# Substitutions in a minibinder against a Paracoccaceae glycosyl transferase

The binder covers a surface of loops and short stretches of helix on a family 2 glycosyl transferase from Paracoccaceae. Leucine, tryptophan and proline side chains lie there among polar groups and exposed backbone. All structures and binding effects described here are computed, not measured.

Target sequence: MDVDVCLTTISGRIGQVHLVIGSILAQNPPPARVFLYLSHAPWLLDRGVRDMPEALRDLAAADGRLHIGFVENTGPYRKILPWLAEHGQSGRMVVTADDDTVYPQGWLEGLLAAWKPGLAVAHSAHPVVVRNGRVAPYRQWLKASFVSPALLALPIGKDGVLYRAADFPPEVLEVAEALRIAPTGDDLWLRWHLARVGITVAVSGQAKLRDAGQSDSLWQSYNRGGGNDAMVAALETWSSGRFGFTMAALGAGPDQA

Starting binder, 86 residues: MRVYTPEEYREIIEELRRVAATGDVEEFKRWLAEKLDEVGFDALIELIEKYVGDSYAMFVHGVNFLAKKATPEEYRKLEAAFPDLY

Predicted starting complex, target first:
Amino acid sequence: MDVDVCLTTISGRIGQVHLVIGSILAQNPPPARVFLYLSHAPWLLDRGVRDMPEALRDLAAADGRLHIGFVENTGPYRKILPWLAEHGQSGRMVVTADDDTVYPQGWLEGLLAAWKPGLAVAHSAHPVVVRNGRVAPYRQWLKASFVSPALLALPIGKDGVLYRAADFPPEVLEVAEALRIAPTGDDLWLRWHLARVGITVAVSGQAKLRDAGQSDSLWQSYNRGGGNDAMVAALETWSSGRFGFTMAALGAGPDQA
Amino acid sequence: MRVYTPEEYREIIEELRRVAATGDVEEFKRWLAEKLDEVGFDALIELIEKYVGDSYAMFVHGVNFLAKKATPEEYRKLEAAFPDLY
């Protein structure tokens, strides 16, 4: 199964991204291609990438599977929307990766081995908790469990998520709406669209790969949690109006009373 | 240098809330551009941080607007106000 890997980075992290990309290129089975999407323009407090470091340029020169492109700055959506714009409606497979994880051997294999038609596959996911006909606060998802596979699950992008390009409805590419509704919530935007068309999330059961570092910034502690809840509320309202779809309705079964 | 009465300051906050509540990103940017000239960069940081209210998306667009127009010194003020926002 041929699979591409997509990621993005920012000016403050680009100096070490060659280590992450090297770990992806070294996977067995190997990726067919690796796409690194960058932007020259600022996004929030990232000033944009001016030039590529020598280590990254050398890696691209040494391995023809690595494709580096400068795209319009859409924040976290740089990670995958350019790839989907080119390869949507196709049978191509893609794994999203983060820019700060050195992936172990078996990482890509584990995602591929768990994939079946109708699934998005992640190494880890949180449930999307629905209570009393509403999506519960994001913090409750972090403390809950679910039975894989599920529609009411949010894959954790840091640990990699495997998608089939053809599974995305074309509306996922409406980037102006994505930025208006969920400007920092690419994972939420992707999940709402895929849940709407019946794609479930399966968890491979691999060990967690992320470091759960904690900042003592009051803004980060307060606004990150509130930001997700605000974007979820906006997505519920928008998807109800646009498609007659909500995550809350998926959770409103007989056993939810 | 502008000096605002308590009533003028309250009116600016009400305008911000009204414009942010529309969900119209282009109208919000136009309003921000006018207010940047009137109240200055430091005041807009405070207004966006404290008074955009329950519109997280407009908060993100407001920070984006300021970051694109910031001088190097003003950018450091944004970093101080919103650490690790990227």
């Amino acid at each position: 199964m041929d699979v591409d890997v997509c990621l993005t980075t920012i000016s403050g992290r680009i100096g070490q991204v060659h280590l992450v990309i090297g770990s992806i290129l070294a996977q067995n089975p190997p990726p067919a291609r690796v796409f690194l999407y960058l932007s020259h323009a600022p996004w929030l407090l990232d000033r944009g990438v001016r030039d590529m470091p020598e280590a990254l340029r050398d890696l691209a020169a040494a391995d023809g599977r690595l494709h580096i492109g400068f795209v319009e700055n859409t924040g976290p959506y740089r990670k995958i929307l350019p790839w989907l714009a080119e390869h949507g409606q196709s049978g191509r497979m893609v794994v999203t990766a983060d820019d700060d994880t050195v992936y172990p051997q078996g990482w890509l294999e584990g995602l591929l081995a768990a994939w079946k038609p109708g699934l998005a596959v992640a190494h880890s996911a949180h449930p999307v908790v629905v209570r009393n006909g509403r999506v519960a606060p994001y913090r409750q998802w972090l403390k809950a469990s679910f039975v894989s596979p599920a529609l009411l699950a949010l894959p954790i992008g840091k640990d990699g998520v495997l998608y089939r390009a053809a599974d995305f409805p074309p509306e996922v590419l409406e980037v102006a709406e994505a930025l208006r509704i969920a400007p920092t919530g690419d994972d939420l935007w992707l999940r709402w669209h895929l849940a709407r068309v019946g794609i479930t999330v399966a968890v491979s059961g691999q060990a967690k790969l992320r470091d759960a570092g904690q900042s003592d910034s009051l803004w980060q502690s307060y606004n990150r949690g509130g930001g997700n809840d605000a974007m979820v509320a906006a997505l519920e309202t928008w998807s109800s109006g646009r498609f007659g779809f909500t995550m809350a309705a998926l959770g409103a079964g007989p056993d939810q009373a | 240098m502008r000096v605002y009465t308590p009533e003028e300051y309250r009116e600016i906050i009400e305008e911000l809330r009204r414009v942010a509540a529309t969900g119209d990103v282009e109208e919000f940017k136009r309003w921000l551009a006018e207010k940047l000239d009137e109240v200055g960069f430091d005041a807009l940081i405070e207004l966006i941080e404290k008074y955009v209210g329950d519109s997280y998306a407009m908060f993100v667009h407001g920070v984006n607007f300021l970051a694109k127009k910031a001088t190097p010194e003003e950018y450091r003020k944004l970093e101080a106000a919103f650490p690790d926002l990227y």

The binder's fourth helix lies across target L44, P183 and T184, while its fifth helix and tail meet target L45. Each variant is made from, and compared with, the working design, meaning the best so far.

## Y to W at position 75 and E to L at position 79

Binder Y75 hydrogen-bonds to the backbone of target L45 and rests against L45 and R47, while binder E79 only grazes L45. With both substituted, predicted binding is weaker. The variant has no reliable placement on the target. Losing the tyrosine hydroxyl may matter, but the two effects cannot be separated.

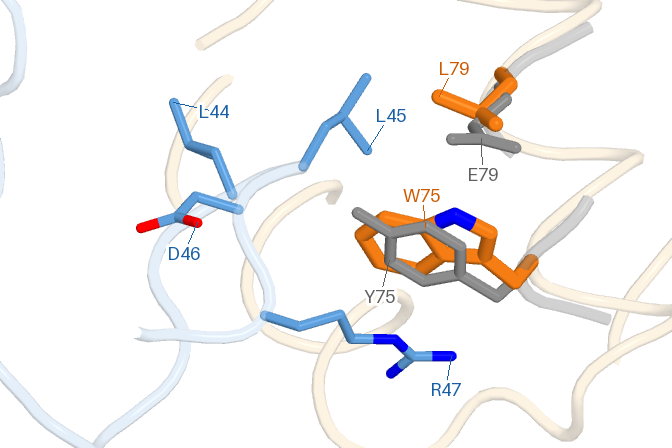
Substitutions Y75W and E79L near target L44, L45, D46 and R47, with old side chains gray, new ones orange and target residues blue. The close-ups each come from a single predicted structure, whose polar contacts are dashed; the text goes by what most predictions agree on, which may be fewer bonds.

## N to Y at position 64

Binder N64 touches target W43 and L44 and hydrogen-bonds to the L44 backbone. Tyrosine brings a large predicted loss, and the binding arrangement becomes uncertain. The ring is probably too long to replace a short amide against the backbone.

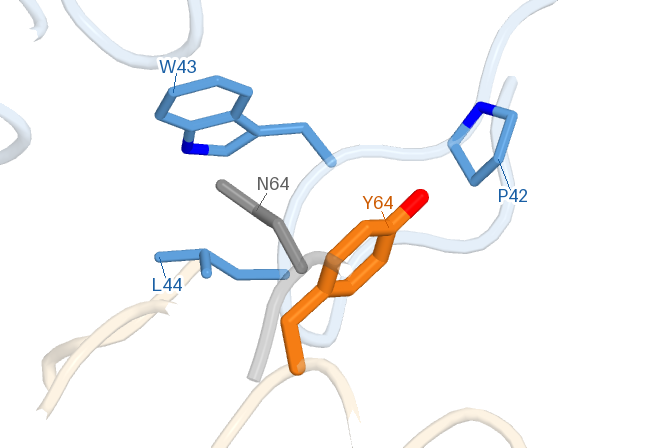
N64Y beside target P42, W43 and L44.

## L to W at position 85

Binder L85, in the tail, contacts target L44, L45 and W219, and shares a backbone hydrogen bond with L45. Tryptophan is expected to reduce affinity. It finds no lasting contact, and binder Y86 leaves target I10, although binder E79 gains a salt bridge to target R47. The bulky ring seems to dislodge the tail.

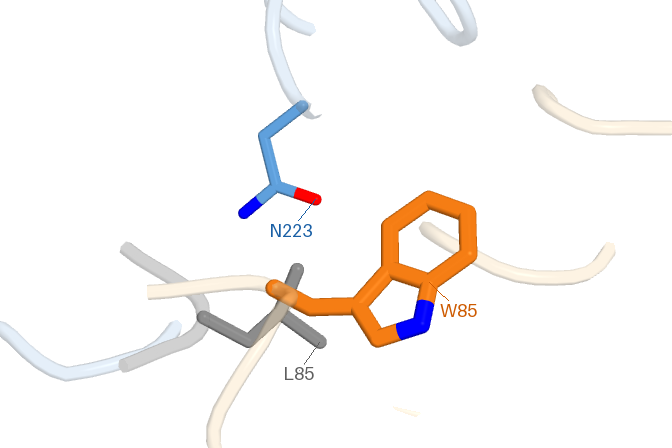
L85W near target N223, with the old binder superimposed on the new pose.

## V to Y at position 60

Binder V60 sits among target L44, P183 and T184. Predicted binding is much weaker with tyrosine, and no dependable pose emerges. A space that suits valine probably cannot hold an aromatic ring.

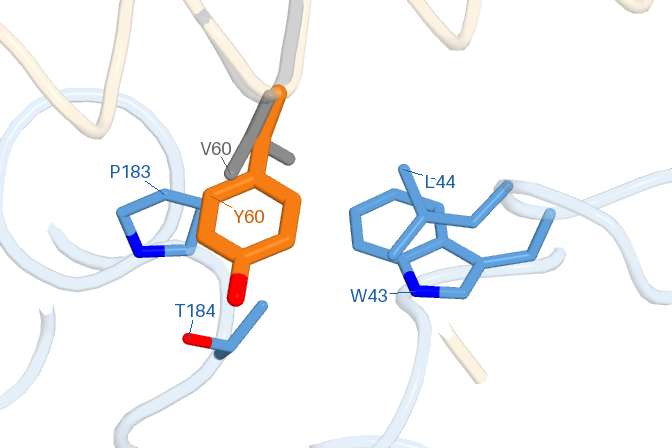
V60Y with target W43, L44, P183 and T184, the variant overlaid on the earlier design's pose.

## N to V at position 64

Valine replaces the binder amide that bonds to the target L44 backbone. The predicted effect is negative, and the complex cannot be modelled with confidence. Valine is compact but cannot form that bond, suggesting that a modest size is not enough.

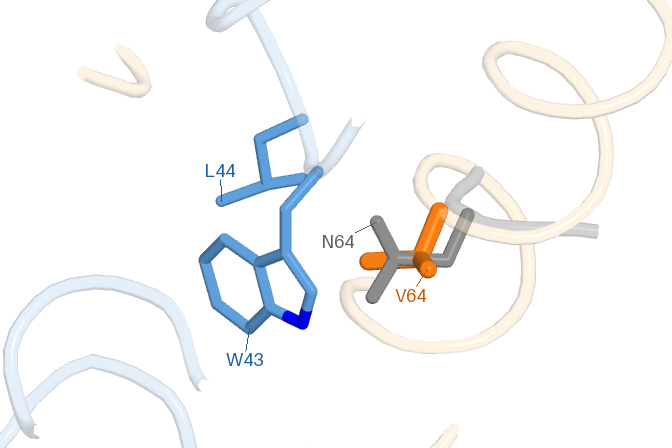
V64 replacing asparagine beside target W43 and L44.

## A to E at position 57

Binder A57 rests on target P183. Glutamate gives a predicted loss and leaves the binder's placement in doubt. Its longer, charged side chain may be hard to accommodate so near the proline ring.

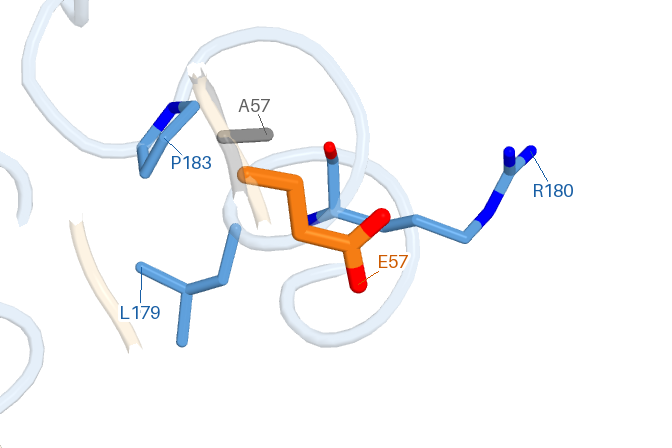
A57E near target L179, R180 and P183.

## L to E at position 78

Binder L78 makes only glancing contact with target L45. Glutamate is expected to reduce affinity sharply, and no convincing pose is found. So light a contact hardly explains this; perhaps the leucine also supports the binder's fold.

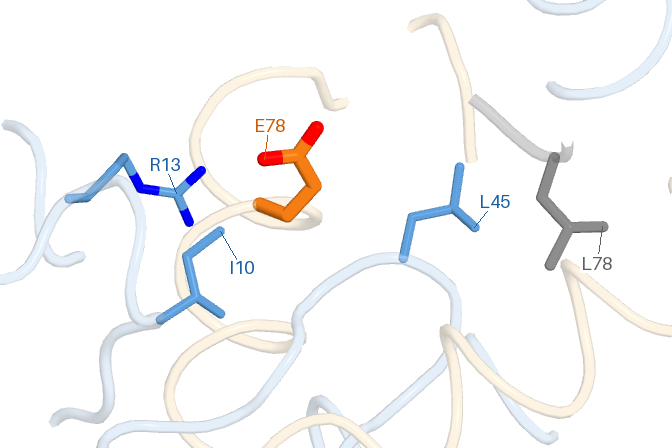
L78E with target I10, R13 and L45, the variant superimposed on the earlier design's pose.

## G to W at position 23

Binder G23, in a loop, just brushes target R180. With tryptophan, predicted binding is improved. W23 makes a backbone hydrogen bond to R180 and lies against target A234, so it probably extends the interface over surface that glycine cannot cover. This variant becomes the working design.

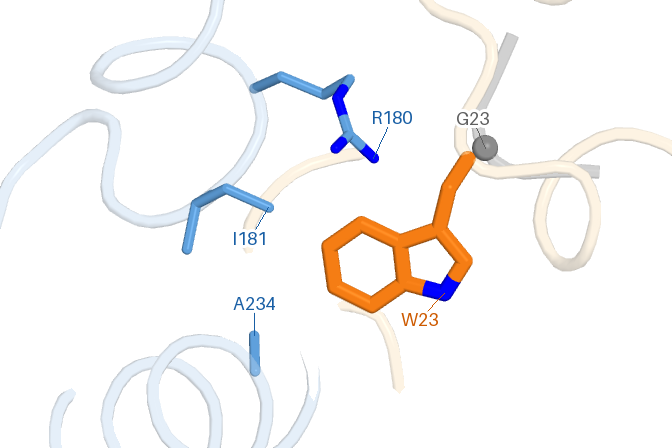
G23W beside target R180, I181 and A234.

## V to P at position 60 and N to L at position 64

Binder V60 contacts target L44, P183 and T184, and binder N64 bonds to the L44 backbone. Substituting both produces a large predicted loss, with no trustworthy pose. Proline tends to disrupt helices and leucine lacks the amide, so either could be responsible.

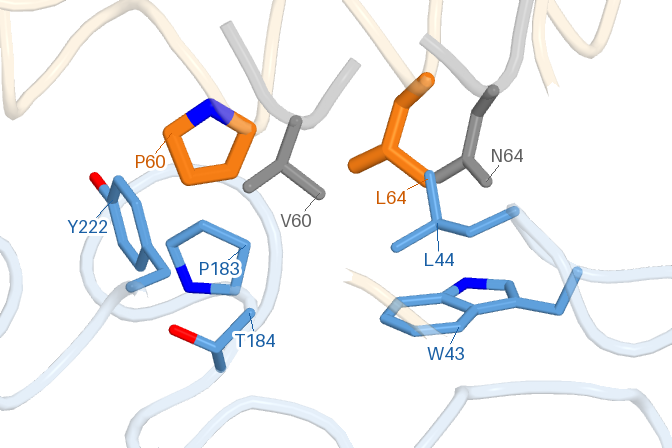
V60P and N64L with target W43, L44, P183, T184 and Y222.

## Y to E at position 56 and L to A at position 85

Binder Y56 hydrogen-bonds to target T184 and touches T184, G227 and M231. Binder L85 lies against target L44 and L45. Together the substitutions are expected to enhance affinity, and both enter the working design.

E56 keeps the T184 bond and adds a salt bridge to target R224, while A85 retains leucine's contacts, including the backbone bond to L45. Binder D54 now meets target G226, and packing along the fourth helix shifts. The charge pair is a plausible cause, though this variant isolates neither substitution.

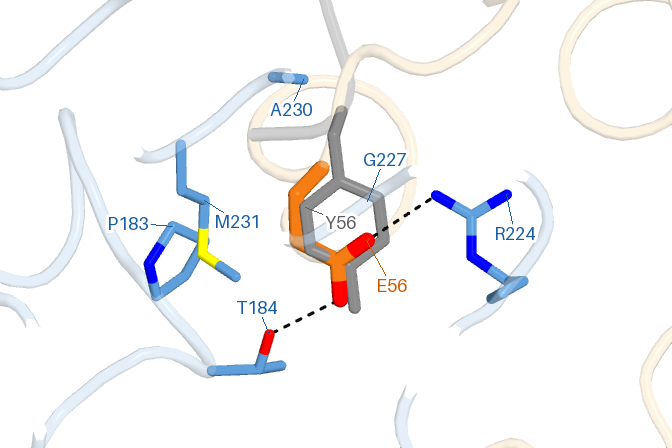
Y56E among target P183, T184, R224, G227, A230 and M231.

## E to K at position 79

Binder E79 scarcely reaches target L45. With lysine, predicted binding is reduced. K79 does settle against L45, so the contacts do not explain the loss, although a positive charge near target R47 might be unfavorable.

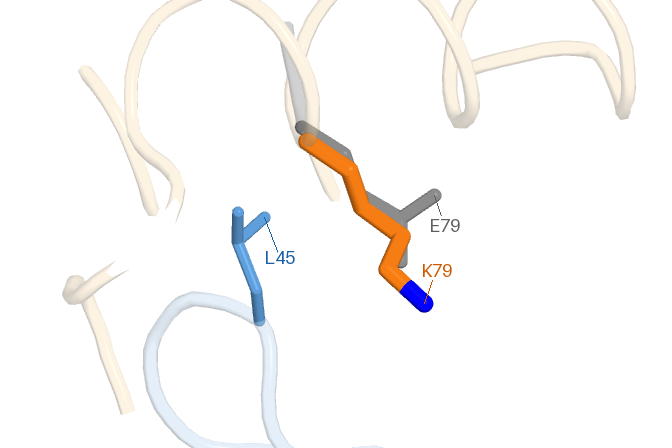
E79K next to target L45.

## A to V at position 57

In the working design, binder A57 lightly touches target R180 and P183. The predicted effect of valine is negative, despite fuller contact with both. As with glutamate, a larger side chain may crowd this spot, and valine also suits helices less well than alanine.

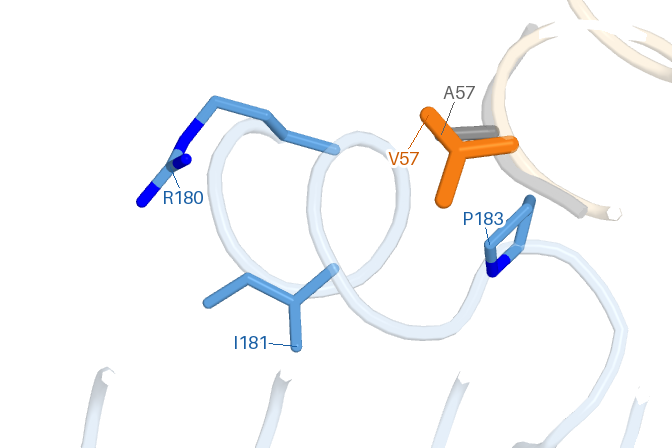
A57V beside target R180, I181 and P183.

## N to I at position 64

Binder N64 still contacts target L44 and bonds to its backbone. Isoleucine makes predicted binding far weaker. It touches L44 without the bond, while binder W23 loses its bond to target R180, V25 leaves R180, and D54 leaves target G226. Consistent with the earlier substitutions here, the amide appears to help position the whole binder.

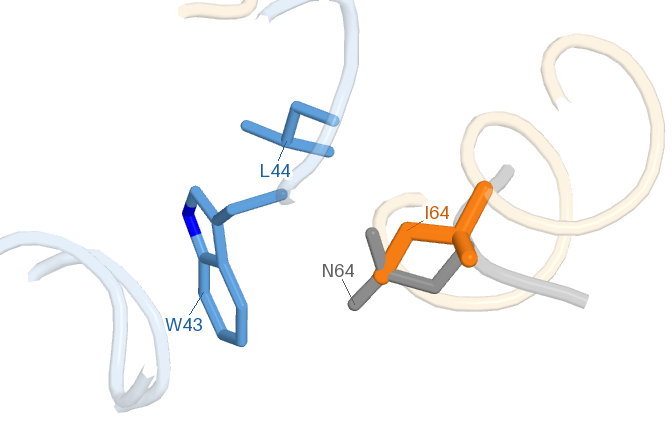
N64I against target W43 and L44.

## M to L at position 58

Binder M58, in the fourth helix, has no persistent contact with the target. Leucine yields a predicted gain and is carried forward. L58 makes no steady contact either, and binder E56 loses its packing against target T184. The contacts offer no explanation; better packing within the binder is one possibility.

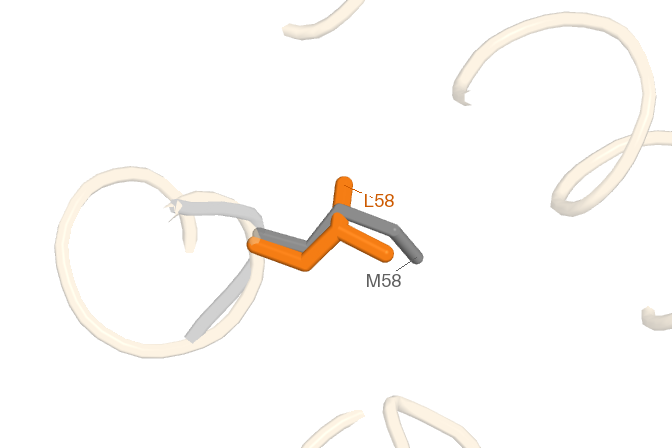
M58L, with no target residue near enough to be drawn.

## E to Y at position 56

Binder E56 touches target P183, G227 and M231, hydrogen-bonds to T184 and pairs with R224. Restoring tyrosine is expected to reduce affinity greatly. Y56 keeps the T184 bond and reaches target N223, but the salt bridge disappears. So do the backbone bonds from binder G53 and S55 to R224, and the contact of binder D54 with target G226. This single substitution suggests that glutamate holds the arginine where the binder's loop can also engage it.

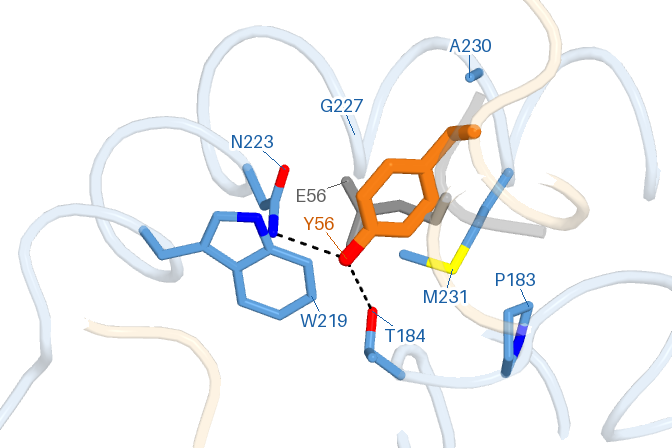
E56Y among target P183, T184, W219, N223, G227, A230 and M231.

## E to K at position 79 and F to N at position 82

Binder E79 and F82 each skim target L45. The pair of substitutions brings a large predicted loss and no reliable pose. Lysine alone gave a smaller loss in an earlier working design, so removing phenylalanine may add to the damage, but that substitution is not tested alone.

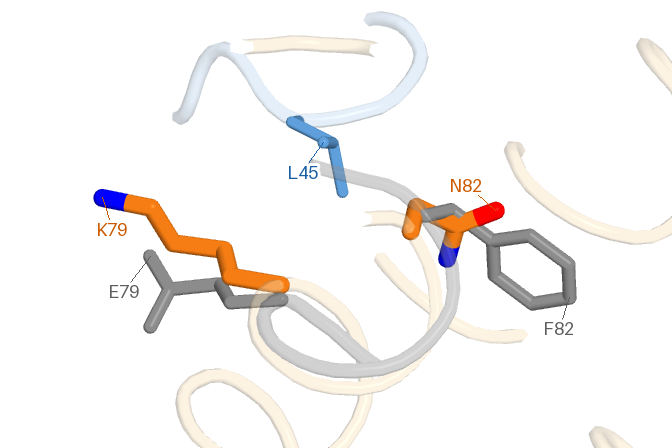
E79K and F82N near target L45.

## The resulting design

The best design carries G to W at position 23, Y to E at position 56, M to L at position 58 and L to A at position 85. Its predicted binding is much stronger than that of the starting binder, and its interface is modelled with confidence.

Final sequence: MRVYTPEEYREIIEELRRVAATWDVEEFKRWLAEKLDEVGFDALIELIEKYVGDSEALFVHGVNFLAKKATPEEYRKLEAAFPDAY

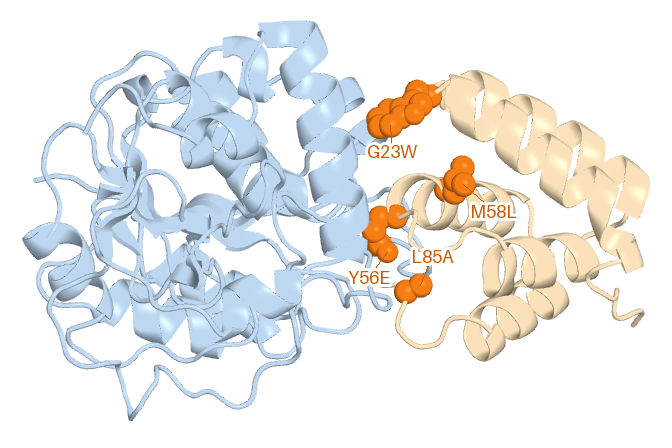
The whole final complex, with the target pale blue, the binder pale orange and side chains that differ from the start as orange spheres.

## What this target wants from a binder

Around target L44 and L45, the predictions favor compact nonpolar packing together with hydrogen bonds to exposed backbone. Binder V60 and V63 supply packing, while N64, Y75 and the backbone of A85 supply the bonds. Position 64 fares best with asparagine, and position 57, against target P183, with a small alanine.

Elsewhere, the predictions favor glutamate at binder position 56, pairing with target R224 and bonding to T184, and tryptophan at position 23, beside target R180 and A234. Binder H61 bonds to the backbone of target L179, but its contribution is untested. Leucine is preferred to methionine at position 58, apparently for indirect reasons.

The predictions argue against large rings at binder positions 60, 64 and 85, nonpolar replacements for N64, larger side chains at 57, glutamate at 78 and lysine at 79. Added contact alone does not ensure a predicted gain on this surface.